Nanobody design against a Paenibacillus metallophosphoesterase family protein

The target was a metallophosphoesterase family protein from Paenibacillus.

Target sequence: MTGRAGKPNRMSEEEYIGELQKLLRRNPDVLMLHQGPDVPAFGLPGHAGIRRELSAGPPLLLCCGHVHWDRPMAELDNGTQVINTDGRVLVFAAAELD

Starting nanobody, numbered sequentially along the chain: EVQLLESGGGLVQAGDSLRLSCAASGRTSSLLAMGWFRQAPGKEREFVAAIILIVDITYYADSVKGRFTISRDNAKNTVYLQMNSLKPEDTAIYYCAAYKFGEAVRLYDANGVNYWGQGTQVTVSS

Modelled complex:
């Protein structure tokens, strides 16, 4: 019935981007995501869809992880500052325990 | 639970400097940022400055840029607001603010603040 082979990947990514869009409509100054954008200008790996969504709006501060970067921070073209916490304790998860 | 205690307010002359302090106690590991708001008589609380505790990135209201500096002391869970070149327009009650980690945090909006101090009066006479 449901398209199992394609559905989990496509729905999961679409759901993730949809949730990101909902958060961005709240006009946050600081955003916390599990997965972060790539930054091609500095050769930093990440998710291009997330980069596109972030770059389309006003600049903000993003805290994220998931993918290793050889530097802790980078800036997107729209001025968004990205802090990559890979290999560090996820600060967002610790705050949820409160 | 986080408690915030401000100090350093007072009466000064225009052009003087003043340093405010805010000590945080309790579950301070839950804090993303700390900062300052102020409220002049008859006005809403307005954002002054904030600092992101994990990376020392700072934010300022346009009206105080170049005159005020926010900083912190990691060892003491304390933030400071150095206020230079004070003007009568800076007269207000200054409130320490603290922000918890969350998915989306609004620093410039008083409604985004999770914990407030009691406030300390700053009066700048001409």
């Amino acid at each position: 019935m449901t398209g199992r082979a394609g559905k989990p990947n496509r729905m999961s990514e679409e759901e993730y981007i949809g949730e990101l869009q909902k958060l961005l409509r709240r006009n946050p100054d600081v955003l916390m995501l599990h997965q972060g954008p790539d930054v091609p200008a500095f050769g930093l790996p990440g998710h291009a869809g997330i980069r596109r969504e972030l770059s389309a709006g006003p600049p903000l501060l993003l805290c994220c992880g998931h993918v290793h970067w050889d530097r802790p921070m980078a800036e997107l073209d729209n001025g968004t500052q990205v802090i990559n916490t890979d290999g560090r304790v996820l600060v967002f998860a610790a705050a949820e325990l409160d | 639970e986080v408690q915030l205690l401000e100090s350093g307010g007072g009466l000064v002359q225009a052009g003087d400097s003043l340093r405010l302090s805010c000590a945080a106690s309790g579950r301070t590991s839950s804090l993303l940022a700390m900062g300052w708001f102020r409220q002049a008589p008859g006005k809403e609380r307005e954002f002054v400055a904030a600092i992101i505790l994990i990376v020392d990135i700072t934010y300022y209201a346009d009206s105080v840029k170049g005159r005020f500096t926010i900083s912190r002391d990691n060892a003491k869970n304390t933030v400071y607001l150095q206020m230079n070149s004070l003007k009568p327009e800076d007269t207000a009650i200054y409130y320490c603010a603290a922000y918890k980690f969350g998915e989306a945090v609004r620093l410039y909006d008083a409604n985004g603040v999770n914990y407030w101090g009691q406030g300390t009066q700053v009066t700048v006479s001409s």

All structures and binding effects described here were predicted by computation, and none was measured.

1. The swap A104I, in CDR3, was predicted to weaken binding. Ala104 had rested against the target's Pro28, and with isoleucine the nanobody could not be placed reliably. The larger, branched side chain may have been hard to accommodate in the loop as it then stood. The starting nanobody remained the working design.

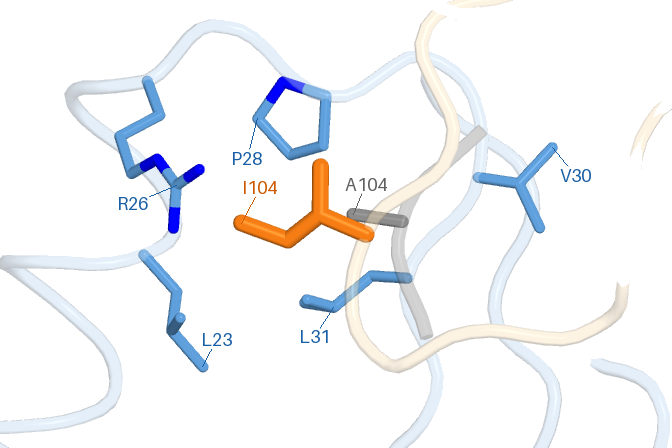
A104I is shown with the old side chain gray, the new one orange, and target residues Leu23, Arg26, Pro28, Val30 and Leu31 blue. Each close-up shows one of several predicted models, with close polar atoms joined by dashes; the description keeps to bonds found in a majority of the models.

2. With R27N in CDR1 and F101L, R106V and L107N in CDR3, the modelled interaction got weaker. The nanobody's Arg27 had formed a salt bridge with target Asp98. Phe101 had met the target's Met32 and Ala95, Arg106 its Asn27, and Leu107 its Asp29 and Val30. No dependable pose emerged and no single swap could be blamed, so all were dropped.

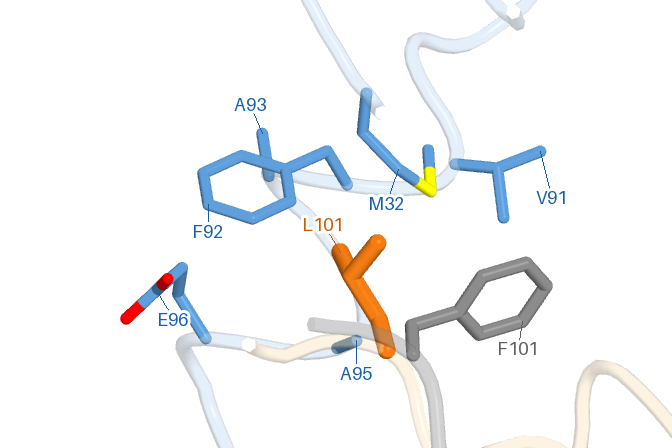
F101L is laid onto the earlier pose, near target Met32, Phe92 and Ala95.

3. Combining R27Q, G102Y, V105F and R106F weakened predicted binding, and the set was discarded. It removed the charge that had paired with target Asp98 and put aromatic rings along CDR3, where Val105 had made backbone hydrogen bonds with target Asp29 and Val30. Crowding was a possible cause, but the variant's placement was too uncertain to tell.

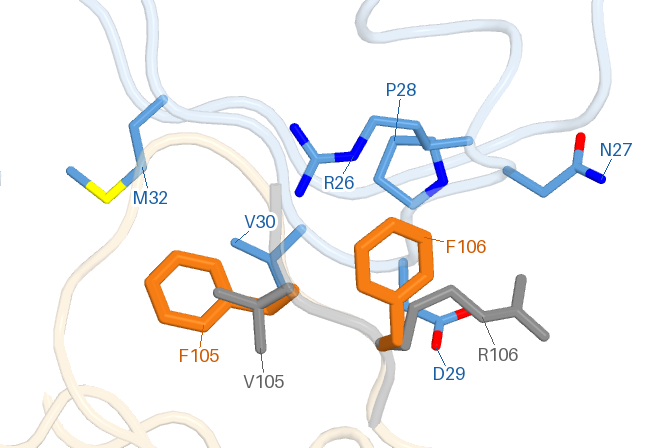
R106F and V105F are overlaid on the earlier pose beside target Arg26 through Val30 and Met32.

4. I52V, in CDR2, left the modelled interaction about the same. Isoleucine and valine both sat against the target's Leu61, suggesting that a slightly shorter hydrophobic side chain could cover this spot. The working design kept Ile52.

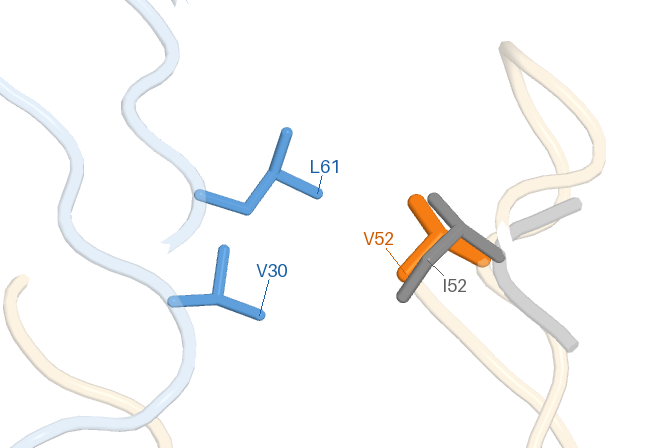
I52V appears with target Val30 and Leu61.

5. Predicted binding hardly changed with Y108M in CDR3. Methionine kept the backbone hydrogen bond to target Asp29 but lost tyrosine's packing against it. The pose shifted and the nanobody's Arg27 lost its salt bridge to target Asp98, so neither that bridge nor the ring seemed essential here. Tyr108 stayed.

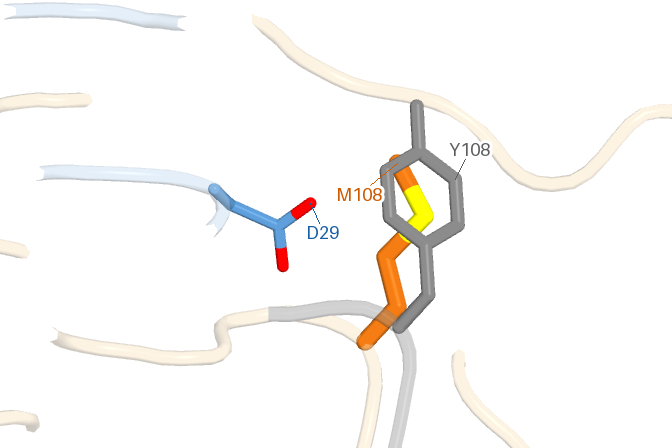
Y108M is drawn beside target Asp29.

6. The CDR2 swap V55A made little difference to modelled binding and was not adopted. Valine had packed against target Ile83, which alanine only grazed. The salt bridge from the nanobody's Arg27 disappeared again without evident cost.

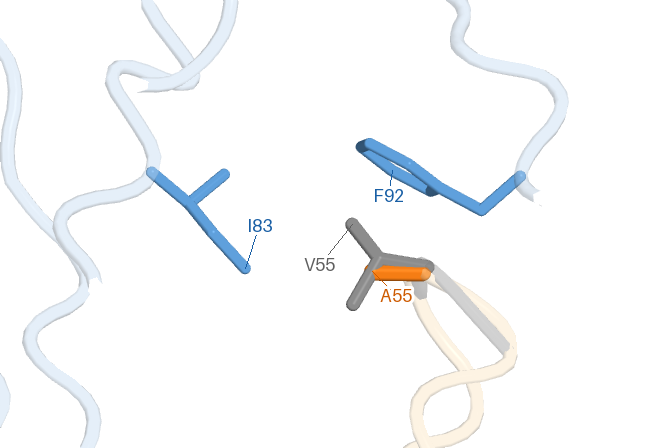
V55A is shown near target Ile83 and Phe92, with the old nanobody laid onto the new pose.

7. At the same position, V55S was predicted to weaken binding, and Val55 was retained. The serine variant had no reliable pose. Since alanine had been tolerated, smaller size alone was an unlikely explanation. More plausibly, a polar hydroxyl was unwelcome beside the target's hydrophobic Ile83.

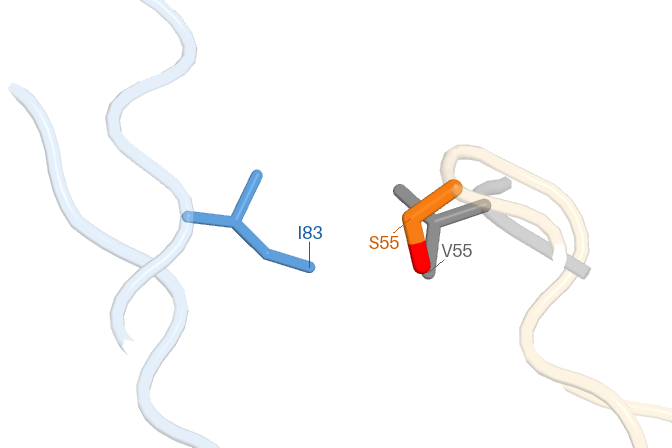
V55S is pictured next to target Ile83.

8. The modelled interaction got stronger with E103R in CDR3, which entered the working design. Like glutamate, arginine packed against target Leu23 and shared a backbone hydrogen bond with target Met32, while the nanobody's Arg27 lost its salt bridge. These contacts did not explain the gain. A positive charge may simply have suited the surroundings better than a negative one.

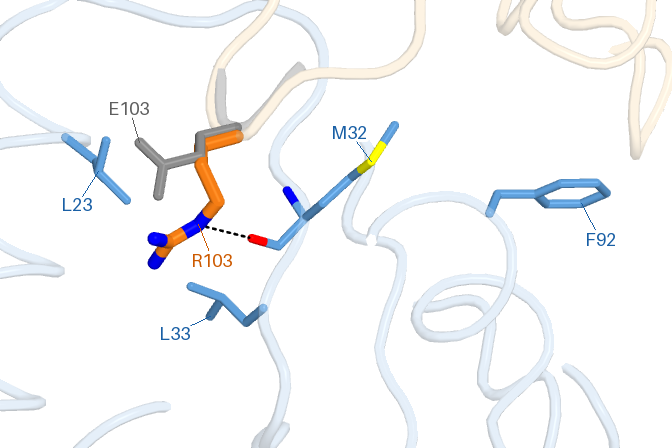
E103R is shown among target Leu23, Met32, Leu33 and Phe92.

9. G102T, next door in CDR3, was about neutral for predicted binding. Glycine had only brushed target Met32, and threonine added just a glancing contact with target Leu97. There appeared to be room for a side chain but little for this one to grip, and Gly102 stayed.

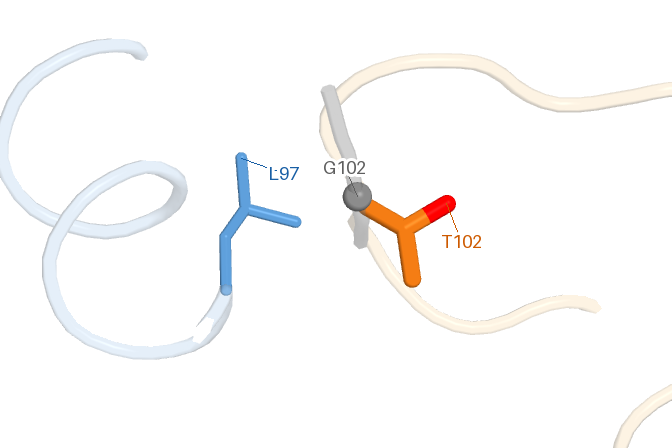
G102T appears beside target Leu97.

10. V105G made the modelled interaction much weaker and was rejected. The backbone of Val105 had paired with that of Asp29 and Val30 in a target strand, whereas the glycine variant could not be positioned with confidence. Glycine can make the same hydrogen bonds, so the loss may have reflected its flexibility, compared with valine's preference for an extended backbone.

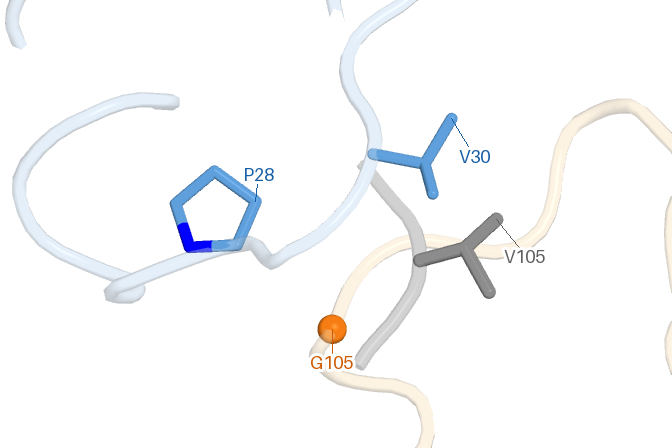
V105G is laid onto the earlier pose by target Pro28 and Val30.

11. Together, S29H in CDR1, Y59W in CDR2, and R103S and V105P in CDR3 were predicted to weaken binding greatly. The nanobody's Ser29 and Tyr59 had scarcely reached the target, but Arg103 and Val105 had both bonded to its backbone. Proline lacks an amide hydrogen and could have disrupted that pairing, though this step neither isolated it nor gave a trustworthy pose. None of the swaps was kept.

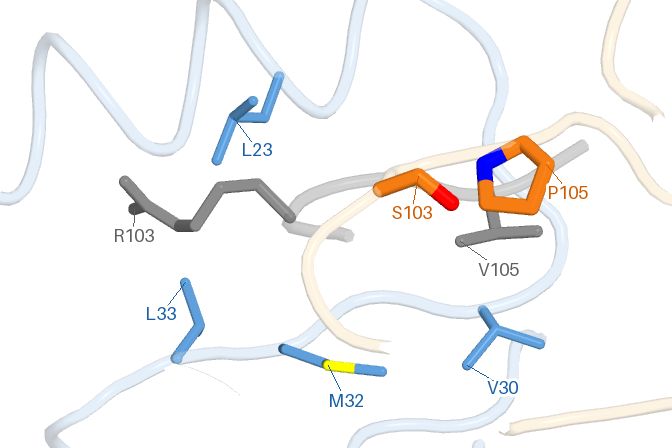
R103S and V105P are overlaid on the earlier pose with target Leu23, Val30, Met32 and Leu33.

12. R106Y, in CDR3, was predicted to strengthen binding and was carried forward. In the working design, arginine had only skimmed the target from Arg26 to Asp29, whereas tyrosine packed against Arg26, Asn27 and Pro28. The ring probably offered a better packing surface, and removing a positive charge near target Arg26 may have helped. Elsewhere, Phe101 gained contact with target Val89 and Val105 with target Val30, while Ile57 lost its packing on target Leu61.

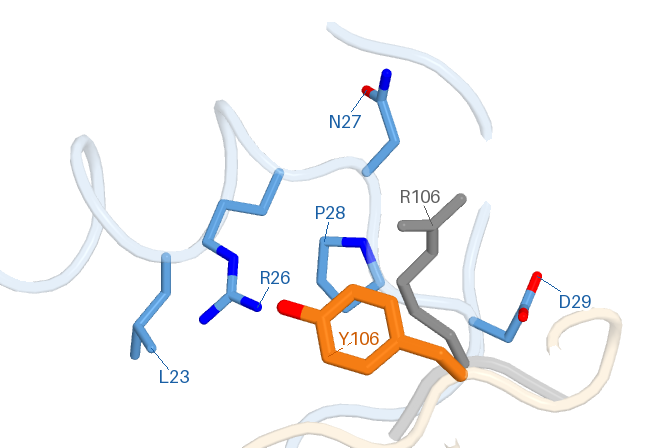
R106Y is drawn with target Leu23 and Arg26 through Asp29.

13. A104I, now made alongside Arg103 and Tyr106, strengthened the modelled interaction and joined the working design. Alanine had made only faint contacts in this background, but isoleucine settled against target Leu23, Arg26 and Pro28. Tyr106 gave up packing on target Asn27 and gained a hydrogen bond to the backbone of target Arg26, and Tyr108 gained a backbone hydrogen bond to target Asp29. The reversal from step 1 suggested that the swaps on either side had changed how the loop presented this side chain.

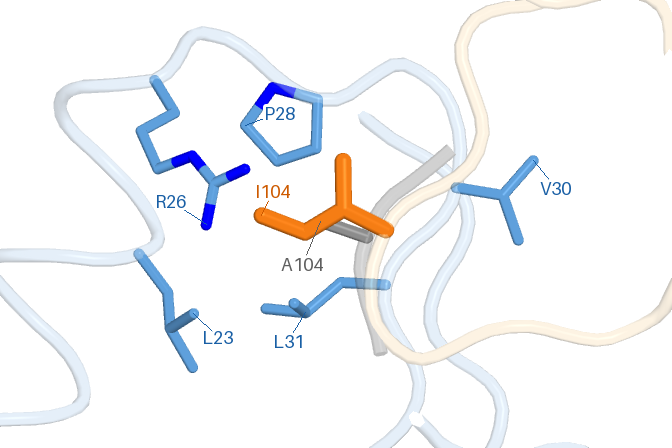
A104I is shown among target Leu23, Arg26, Pro28, Val30 and Leu31.

14. With Y108K in CDR3, the modelled interaction got far weaker, so tyrosine stayed. Lysine preserved both the backbone hydrogen bond to target Asp29 and the packing against it, leaving the loss unexplained by contacts. Placing a positive charge beside an aspartate was no guarantee of a gain.

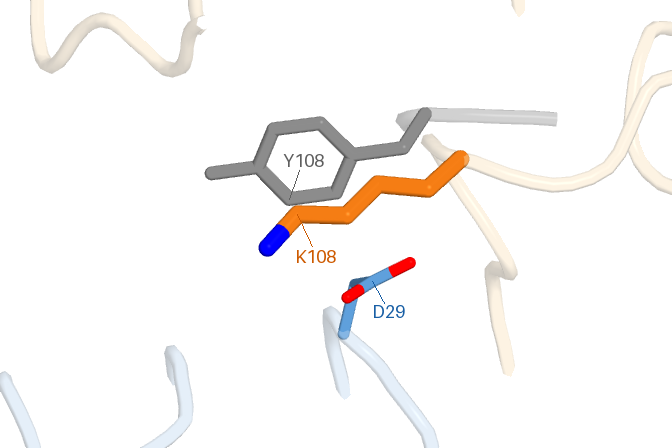
Y108K appears next to target Asp29.

15. The combination of S29M in CDR1, I54V and I57M in CDR2, and Y106Q in CDR3 sharply weakened predicted binding and was set aside. The nanobody's Ser29 had lacked a steady contact, but Ile54 had lain against the target's Ile83, Ile57 against its Met73 and Gln81, and Tyr106 against its Pro28. The variant's pose was unresolved. Disturbing CDR2 and CDR3 packing at once was a plausible cause, with each swap's share unknown.

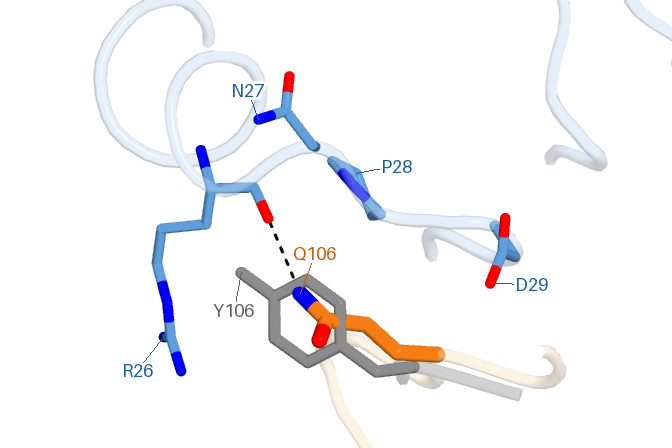
Y106Q is pictured with target Arg26, Asn27, Pro28 and Asp29.

16. Y106L alone was predicted to weaken binding, and the working design kept Tyr106. Tyrosine had packed against target Pro28 and hydrogen-bonded to the backbone of target Arg26, while leucine made only light contact there. Hydrophobicity apparently could not substitute for a flat ring bearing a hydroxyl.

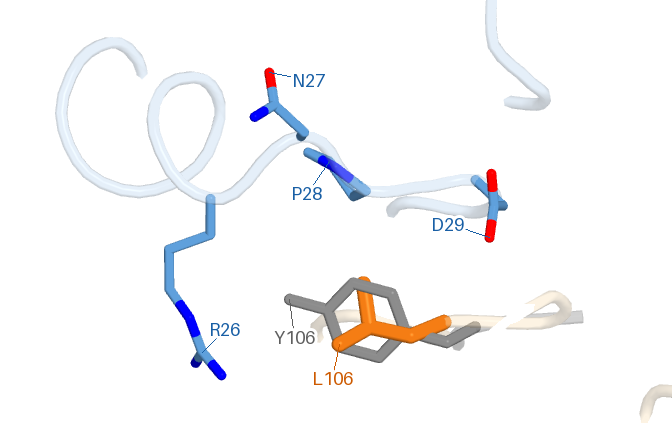
Y106L is drawn beside target Arg26 through Asp29.

17. When L32I in CDR1 was combined with F101I, G102Q and N111D in CDR3, the modelled interaction got stronger, and all were kept. The nanobody's Leu32 had packed against target Val30, whereas Ile32 met target Met32. Ile101 merely grazed that methionine, giving up phenylalanine's packing on it and on target Val89. Gln102 touched the target only lightly, and position 111 had no steady contact before or after. Repacking around target Met32 may have helped, but the contacts gave no clear explanation and no swap could be credited alone.

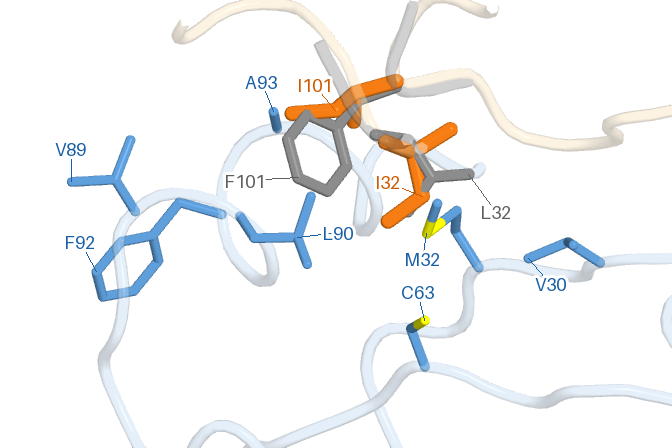
F101I and L32I are shown near target Val30, Met32, Cys63 and Val89.

The best design overall came from step 17 and carried L32I, F101I, G102Q, E103R, A104I, R106Y and N111D. It was predicted to bind far more strongly than the starting nanobody, and its interface was modelled with confidence.

Final sequence: EVQLLESGGGLVQAGDSLRLSCAASGRTSSLIAMGWFRQAPGKEREFVAAIILIVDITYYADSVKGRFTISRDNAKNTVYLQMNSLKPEDTAIYYCAAYKIQRIVYLYDADGVNYWGQGTQVTVSS

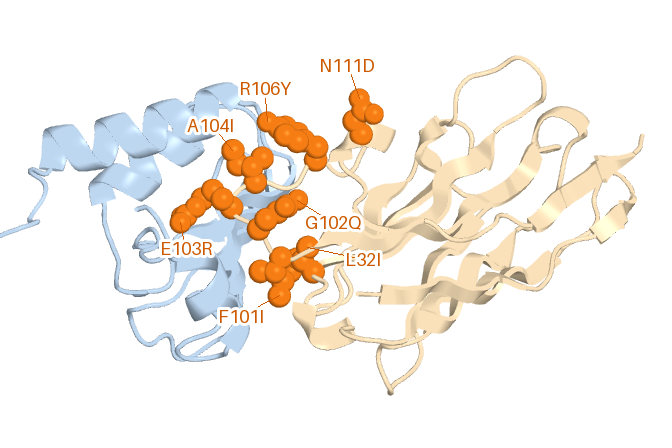
The final complex is shown with the target pale blue, the nanobody pale orange, and side chains that differ from the start as orange spheres.

The predictions favored a binder whose CDR3 ran along the target's strand from Asp29 to Met32, held by backbone hydrogen bonds from positions 103, 105, 107 and 108. Arginine was preferred to glutamate at 103, where it finally lay against target Leu23, Leu31 and Glu96. Position 106 did best with tyrosine facing target Arg26 and Pro28, and isoleucine at 104 helped once both those neighbors were present. Strand-forming valine suited 105, Leu107 covered target Asp29 and Val30, and 108 accepted tyrosine or methionine.

Beside this strand, the predictions favored hydrophobic side chains: Ile32 on the target's Met32, isoleucine or valine at 52 on its Leu61, and Ile54, Val55 and Ile57 over the patch formed by its Met73 and Ile83. The salt bridge from the nanobody's Arg27 appeared dispensable. The swaps to avoid, according to the predictions, were serine at 55, leucine at 106 and, above all, glycine at 105 and lysine at 108. Proline at 105 was also suspect, though it was tried only in combination.